Student: The target is a DUF4258 domain-containing protein from the Terrabacteria group: MVKPIYFSTHARERMLLRGAIENEVIIAIRSGNWQPAKQGKFSARAQFDFSNQSPINQQFYAYKAVKSIFTDAPEKIVVVTVNVYYFN

The starting antibody Fv, numbered sequentially along its heavy (H:) and light (L:) chains, is: VH: EVQLVESGGGLVQPGGSLRLSCEASEITISDYYMNWVRQAPGKGLEWVSIIFTDGSTKYADSVKGRFTISRDNSKNTMYLQMNSLRAEDTAVYYCARDDGDIPLAFWGQGTLVTVSS VL: QSVLTQPPSVSAAPGQKVTISCSGSSSIDIWSQFSWYQQLPGTAPKLLIYDNNQRPSGIPDRFSGSKSGTSATLGITGLQTGDEADYYCGTEDDDTEATVFGGGTKLTVL

Predicted complex (target, then binder):
Amino acid sequence: MVKPIYFSTHARERMLLRGAIENEVIIAIRSGNWQPAKQGKFSARAQFDFSNQSPINQQFYAYKAVKSIFTDAPEKIVVVTVNVYYFN
Amino acid sequence: EVQLVESGGGLVQPGGSLRLSCEASEITISDYYMNWVRQAPGKGLEWVSIIFTDGSTKYADSVKGRFTISRDNSKNTMYLQMNSLRAEDTAVYYCARDDGDIPLAFWGQGTLVTVSS
Amino acid sequence: QSVLTQPPSVSAAPGQKVTISCSGSSSIDIWSQFSWYQQLPGTAPKLLIYDNNQRPSGIPDRFSGSKSGTSATLGITGLQTGDEADYYCGTEDDDTEATVFGGGTKLTVL
């Protein structure tokens, strides 16, 4: 059974502002390349083809990277926040 | 015209307490991430605390456990309660507003806190 | 050690170009986004640049930003005496989600 992933209210706000969707965050976390973060948290990231305008600055970018900061509890993962990086 | 006006600064003894206020005009502060940033005399900028739109908060390690950020939406005012003040807390304290994902897009003019015997 | 390192001072003559560097430590993510703030003497800081190279409304295009790896650069062309100020770079901390600042660079216009 795969450990369920939950999103905090704060994480959902950051996703909306920055242009990430739940599936992108899930892909990043499930890819398994976790890095340590502060306070016992972890980060994971994935890159996606984008070829669109960033919601932040309306400039065109070929790619985006989605990075999640999350807690890994015994029975669940909780996404604390999400960063999105747009680039070419 | 949007304004952020800090008040409540002054002279206080080490170990004392002080509450700073940041009153906003023409915006609703609960719609924005709001920050306190300080600057010791002759020194650089140091982020102190943030309150997010959902009311959750974060603090710099240097103030954690001593300072509390809060807001009163009915007064459109953010506060910084500072307890157990130390000489190194002497600084001009700015309130600053994020604009969506744009960090520290708008700043007040600051209020001076001096912690001295 | 500082997460972001800036030279303490730079100087240039009016009309010249100057750059101010901001070097990220090994803890800085290669995808980090940088902001720049200007603080004129006796005033509050003001946002100059966000998302590495974006100017907010009202900032003239002689101010520019760029990023290379984990380092950022502020460029100022057509230097004016009114540009004499302290300049700070910033980036988001993953834990606090708030800005970590560089130590600042004093620009002197000679």

Tutor: All structures and outcomes here are computed predictions, untested by experiment.

Student: Claim: the mutant with H:Y33I, L:W31L, L:D94W and L:E97L binds better than the start. Agree or disagree?

Tutor: Disagree; it is predicted to bind far worse, with no reliable pose. Originally, H:Y33 rests against target R14, L:W31 against R45 and Y85, and L:D94 and L:E97 form salt bridges with K67 and R14. Removing two aromatics and two acids probably sacrifices both packing and charge pairing.

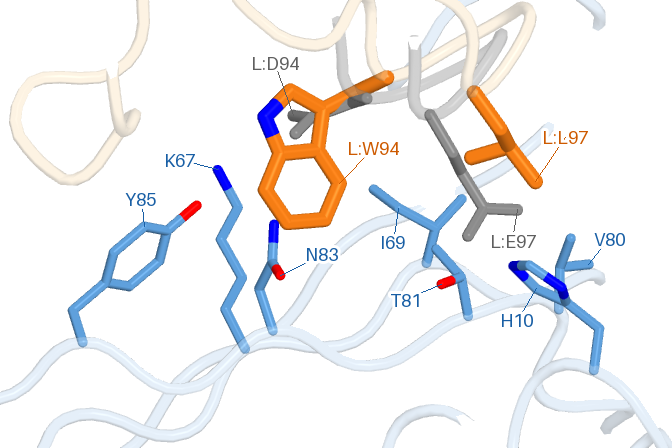
L:D94W and L:E97L near target H10, K67 and N83, with old side chains gray, new ones orange and target residues blue. Throughout, dashed lines are the polar contacts of just the one model drawn; the description keeps to bonds found in a majority of the models.

Student: Do H:F52Q and L:D94E make the association less stable?

Tutor: Yes, much less stable in the prediction, and the pose is uncertain. H:F52Q removes a ring lying against target H10, while L:D94E lengthens the acid paired with K67. Either could be responsible.

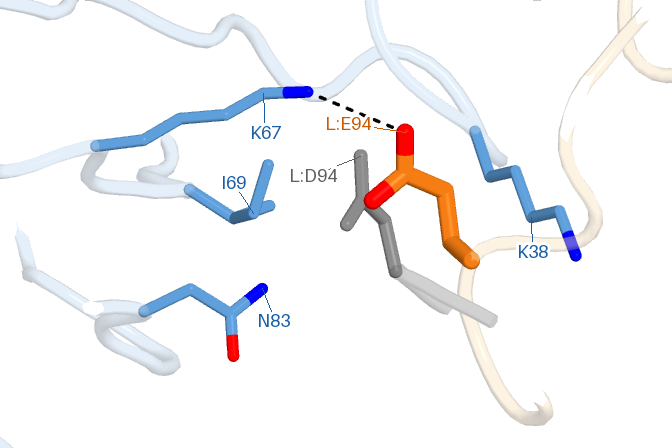
L:D94E near target K38, K67, I69 and N83.

Student: How would you characterise the impact of H:Y33H, L:Q33T, L:Y50T and L:D95P on the bound state?

Tutor: The modelled bound state is greatly destabilised, leaving no dependable structure. L:Q33 and L:Y50 have little or no target contact to lose. Likelier causes are the smaller ring at H:33, beside target R14, and proline replacing the acid that pairs with K41.

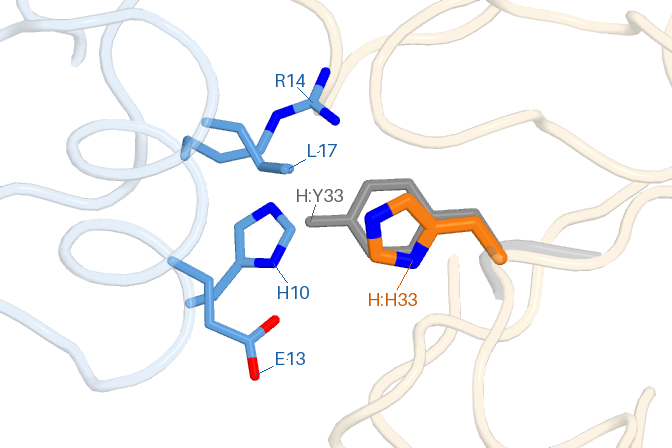
H:Y33H, overlaid on the earlier pose, near target H10, E13, R14 and L17.

Student: How does binding shift, if at all, with L:Y50F, L:D51S, L:D93G and L:D95Y?

Tutor: Predicted binding falls sharply, with no trustworthy pose. In the start, L:D93 and L:D95 of CDR-L3 pair with target K38 and K41. Three acids disappear altogether, which plausibly suits this positively charged surface poorly.

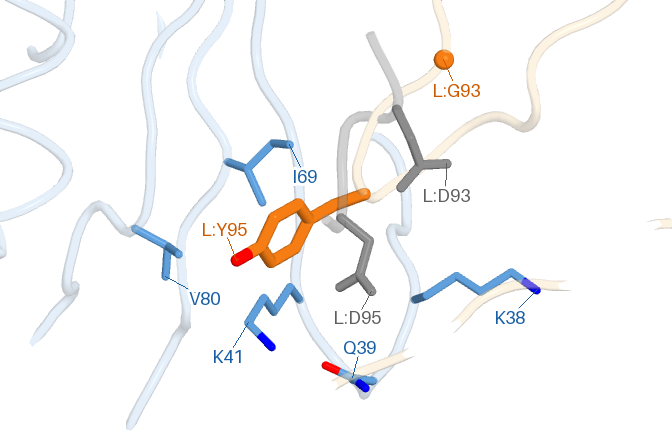
L:D95Y and L:D93G near target K38, Q39 and K41.

Student: Evaluate L:D29G with L:S32R: better, worse or equivalent?

Tutor: A worse predicted binder. In CDR-L1, L:D29's salt bridges to target R45 and K67 vanish, and the new arginine finds no lasting partner. L:D94 also loses its hydrogen bond to N83.

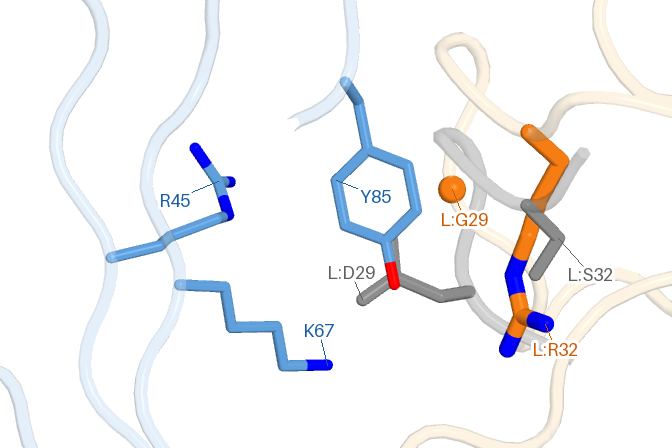
L:D29G and L:S32R near target R45, K67 and Y85.

Student: Claim: the H:D98N, L:S32G mutant beats the start. Agree?

Tutor: Agree, it is predicted to bind better and becomes the best design so far. The mutated sites explain little: H:98 makes no lasting contact, and L:32 only grazes target Y85 either way. Elsewhere, H:Y33 gains a hydrogen bond to E13, L:D94 switches its bond from N83 to Y85, and L:D95 lets go of K41. The benefit may be indirect, through loop shape.

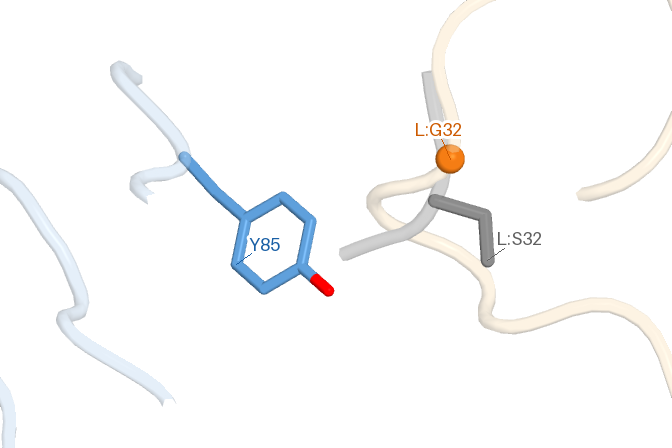
L:S32G beside target Y85.

Student: Does adding L:Q33R and L:D95E make the association less stable?

Tutor: No, the computed association is more stable, so both carry forward. L:E95 keeps the aspartate's salt bridge to target K67 and hydrogen bond to K38's backbone, and its longer side chain also reaches I69. That may help, though the mutations aren't separated. L:R33 sits near target R18, a like charge that doesn't explain a gain.

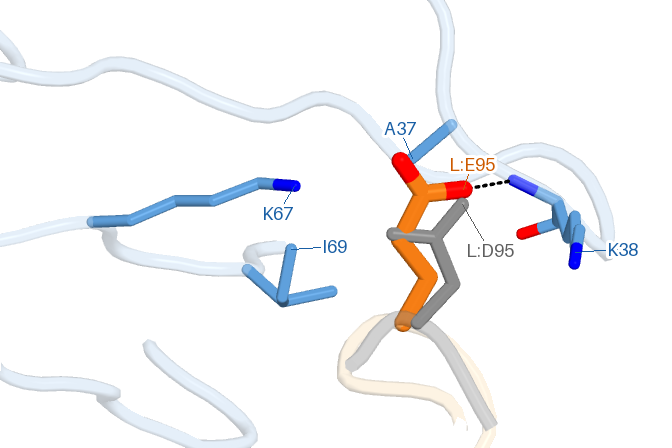
L:D95E near target A37, K38, K67 and I69.

Student: What do H:F52L, H:S56G, H:D101P and L:R33K do to the bound state?

Tutor: It is predicted to be strongly destabilised against the best design so far, with no credible pose. H:D101 in CDR-H3 bridges target R14 and R18, which proline cannot do. Losing the H:F52 ring against H10 may add to the cost.

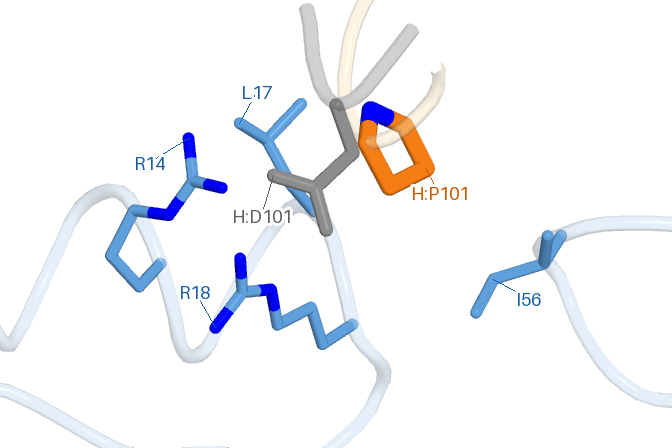
H:D101P near target R14, L17, R18 and I56.

Student: Can you tell me how binding shifts with L:I30E and L:D51P?

Tutor: Predicted binding stays about level, so the best design so far stands. L:30 has no persistent target contact before or after. Proline in CDR-L2 gives up L:D51's packing against target I56, which seems dispensable.

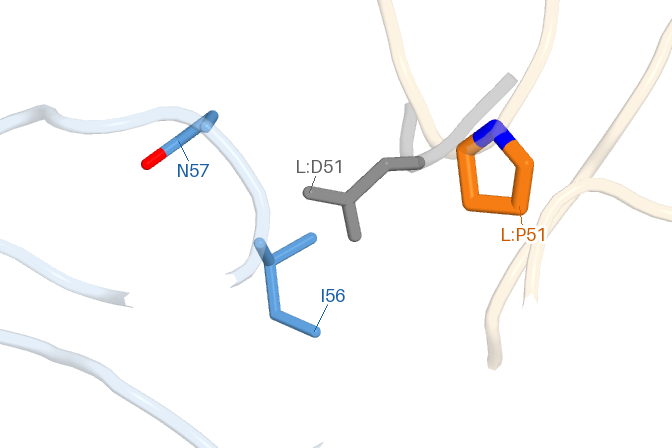
L:D51P near target I56 and N57.

Student: Evaluate H:Y33T, L:W31F, L:D94L and L:T96S.

Tutor: Worse, by prediction. H:T33 loses the tyrosine's hold on target E13 and R14, L:F31 no longer reaches R45, and L:S96 leaves K38 and Q39. L:L94 still lies against K67 but cannot pair with its charge. The blame can't be apportioned.

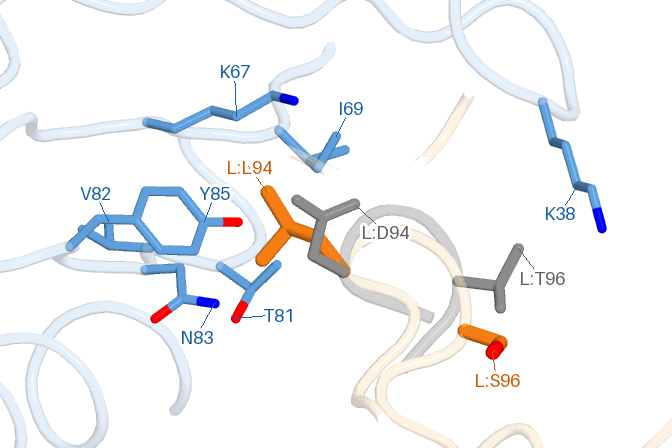
L:D94L and L:T96S near target K38, K67, I69 and Y85.

Student: Claim: H:N98Y, L:G32S, L:R33Q and L:E95D improve on the best design so far. Agree?

Tutor: Disagree; modelled binding is far worse. The light chain reverts to its starting sequence, and L:D95 trades target K67 for K41 and loses A37. H:D54 also loses T9 and H10. H:Y98 makes no lasting target contact, so any harm from its bulk is presumably indirect.

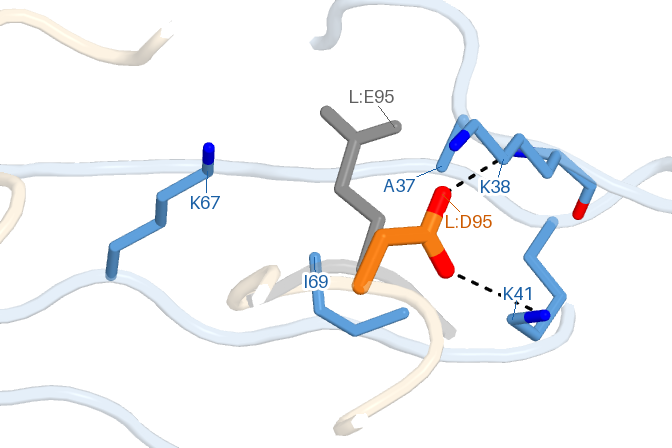
L:E95D near target A37, K38, K41, K67 and I69.

Student: Do H:D101E, H:L104F, L:D51P and L:A98E make the association less stable?

Tutor: No, it is predicted to be more stable, and all four are kept. H:E101 preserves the salt bridges to target R14 and R18, and L:E98 adds a hydrogen bond to Q39. H:F104 and L:P51 have no regular target contact. CDR-L1 gains packing, with L:I30 on Y85 and L:W31 on N83 and V84, although L:D29 loses both salt bridges. No single mutation can take the credit.

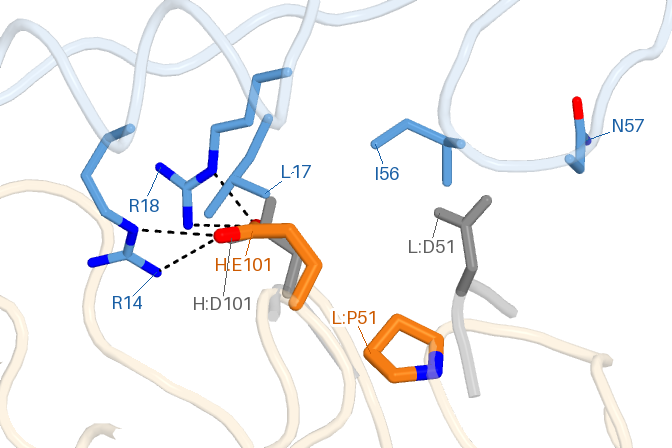
H:D101E and L:D51P near target R14, L17, R18, I56 and N57.

Student: How would you characterise the impact of L:I30K and L:R33N?

Tutor: The computed bound state is destabilised. L:K30 loses the isoleucine's packing on target Y85. In the best design so far, L:R33 hydrogen-bonds to N83 and V84's backbone, which the shorter asparagine misses. Those bonds may outweigh the arginine's closeness to R18.

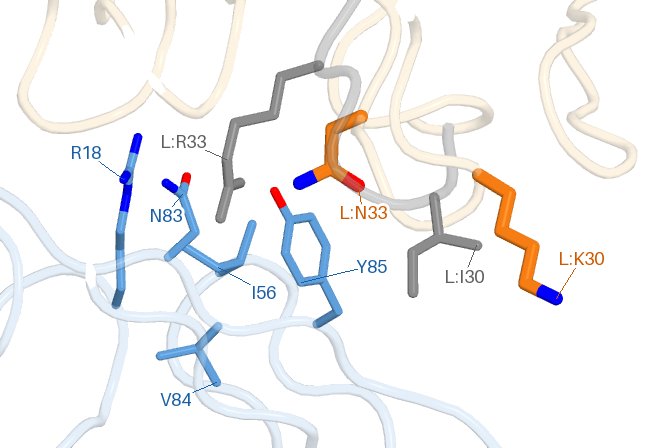
L:R33N and L:I30K near target R18, N83, V84 and Y85.

Student: Which way, if any, does binding shift with H:E101P and L:E98Q?

Tutor: Steeply downward in the prediction. H:P101 still touches target L17 but loses both arginine salt bridges, and L:Q98 drops the bond to Q39. Both mutants with proline at H:101 fare badly, suggesting that charge matters there.

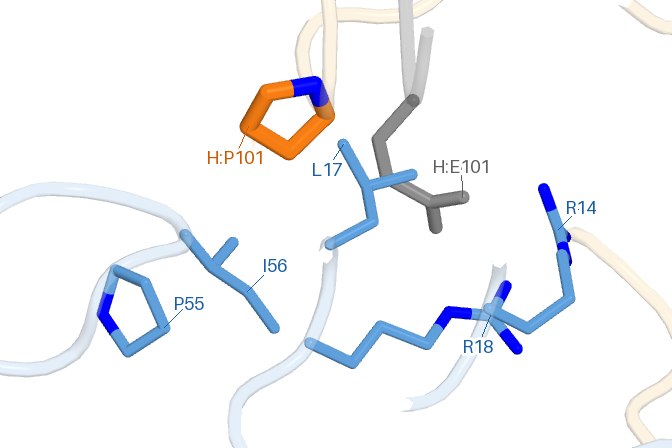
H:E101P near target R14, L17, R18 and I56.

Student: Evaluate H:T53L, H:S56I, H:G100E and L:E97D.

Tutor: A far worse predicted binder. H:L53 lacks the hydroxyl that bonds to target E13, and H:I56 makes no lasting contact. H:E100 puts a charge against hydrophobic L17. L:D97 keeps its polar bonds to H10, T81 and R14 but loses packing on H10. Several costs may add up.

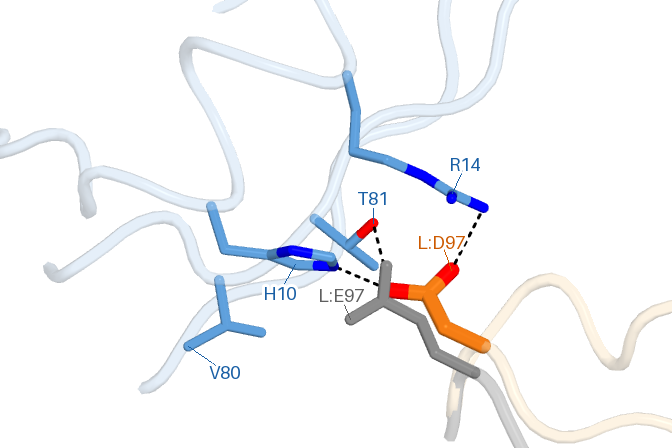
L:E97D near target H10, R14, V80 and T81.

Student: Claim: H:Y33V with L:D94E beats the best design so far. Agree?

Tutor: Disagree; it is predicted to bind far worse. Valine loses all of H:Y33's contacts with target H10, E13 and R14. L:E94 keeps the K67 salt bridge and adds hydrogen bonds to N83 and Y85. That points toward the lost tyrosine, although L:D94E also appears in an earlier poor mutant and isn't cleared.

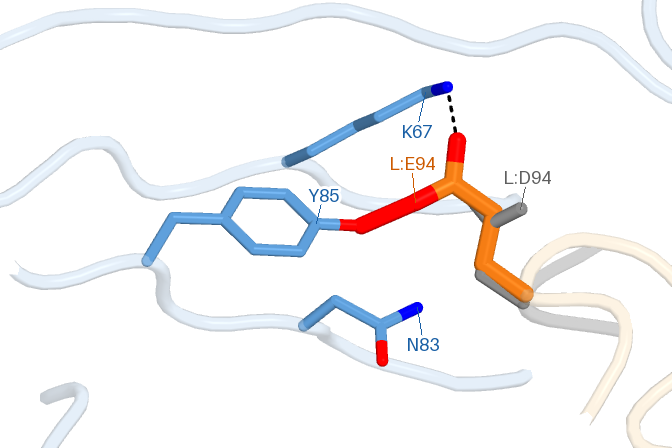
L:D94E near target K67, N83 and Y85.

Student: Which design is best overall?

Tutor: The one carrying H:D98N, H:D101E, H:L104F, L:S32G, L:Q33R, L:D51P, L:D95E and L:A98E. It is predicted to bind far better than the start, with a confidently modelled interface: VH: EVQLVESGGGLVQPGGSLRLSCEASEITISDYYMNWVRQAPGKGLEWVSIIFTDGSTKYADSVKGRFTISRDNSKNTMYLQMNSLRAEDTAVYYCARNDGEIPFAFWGQGTLVTVSS VL: QSVLTQPPSVSAAPGQKVTISCSGSSSIDIWGRFSWYQQLPGTAPKLLIYPNNQRPSGIPDRFSGSKSGTSATLGITGLQTGDEADYYCGTEDDETEETVFGGGTKLTVL

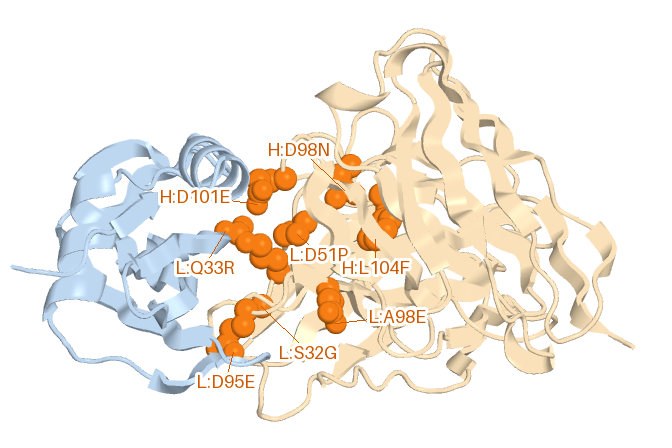
The final complex, target pale blue and binder pale orange, with side chains that differ from the start as orange spheres.

Student: What does this target want from a binder?

Tutor: The predictions favor acids facing its basic residues: H:E101 and L:E92 at R14 and R18, L:E97 at R14, L:D93 at K38, and L:D94 and L:E95 at K67. They favor aromatic packing, with H:Y33 and H:F52 on the helix bearing H10, and L:W31 across the strands around R45 and Y85, helped by hydrophobic L:I30. Hydrogen bonds complete the fit: H:Y33 and H:T53 to E13, L:R33 to N83 and V84, and L:E98 to Q39.

They disfavor shrinking those aromatics, putting proline at H:101, or replacing the CDR-L3 acids with uncharged residues. Since the mutations always come in groups, each preference is an inference.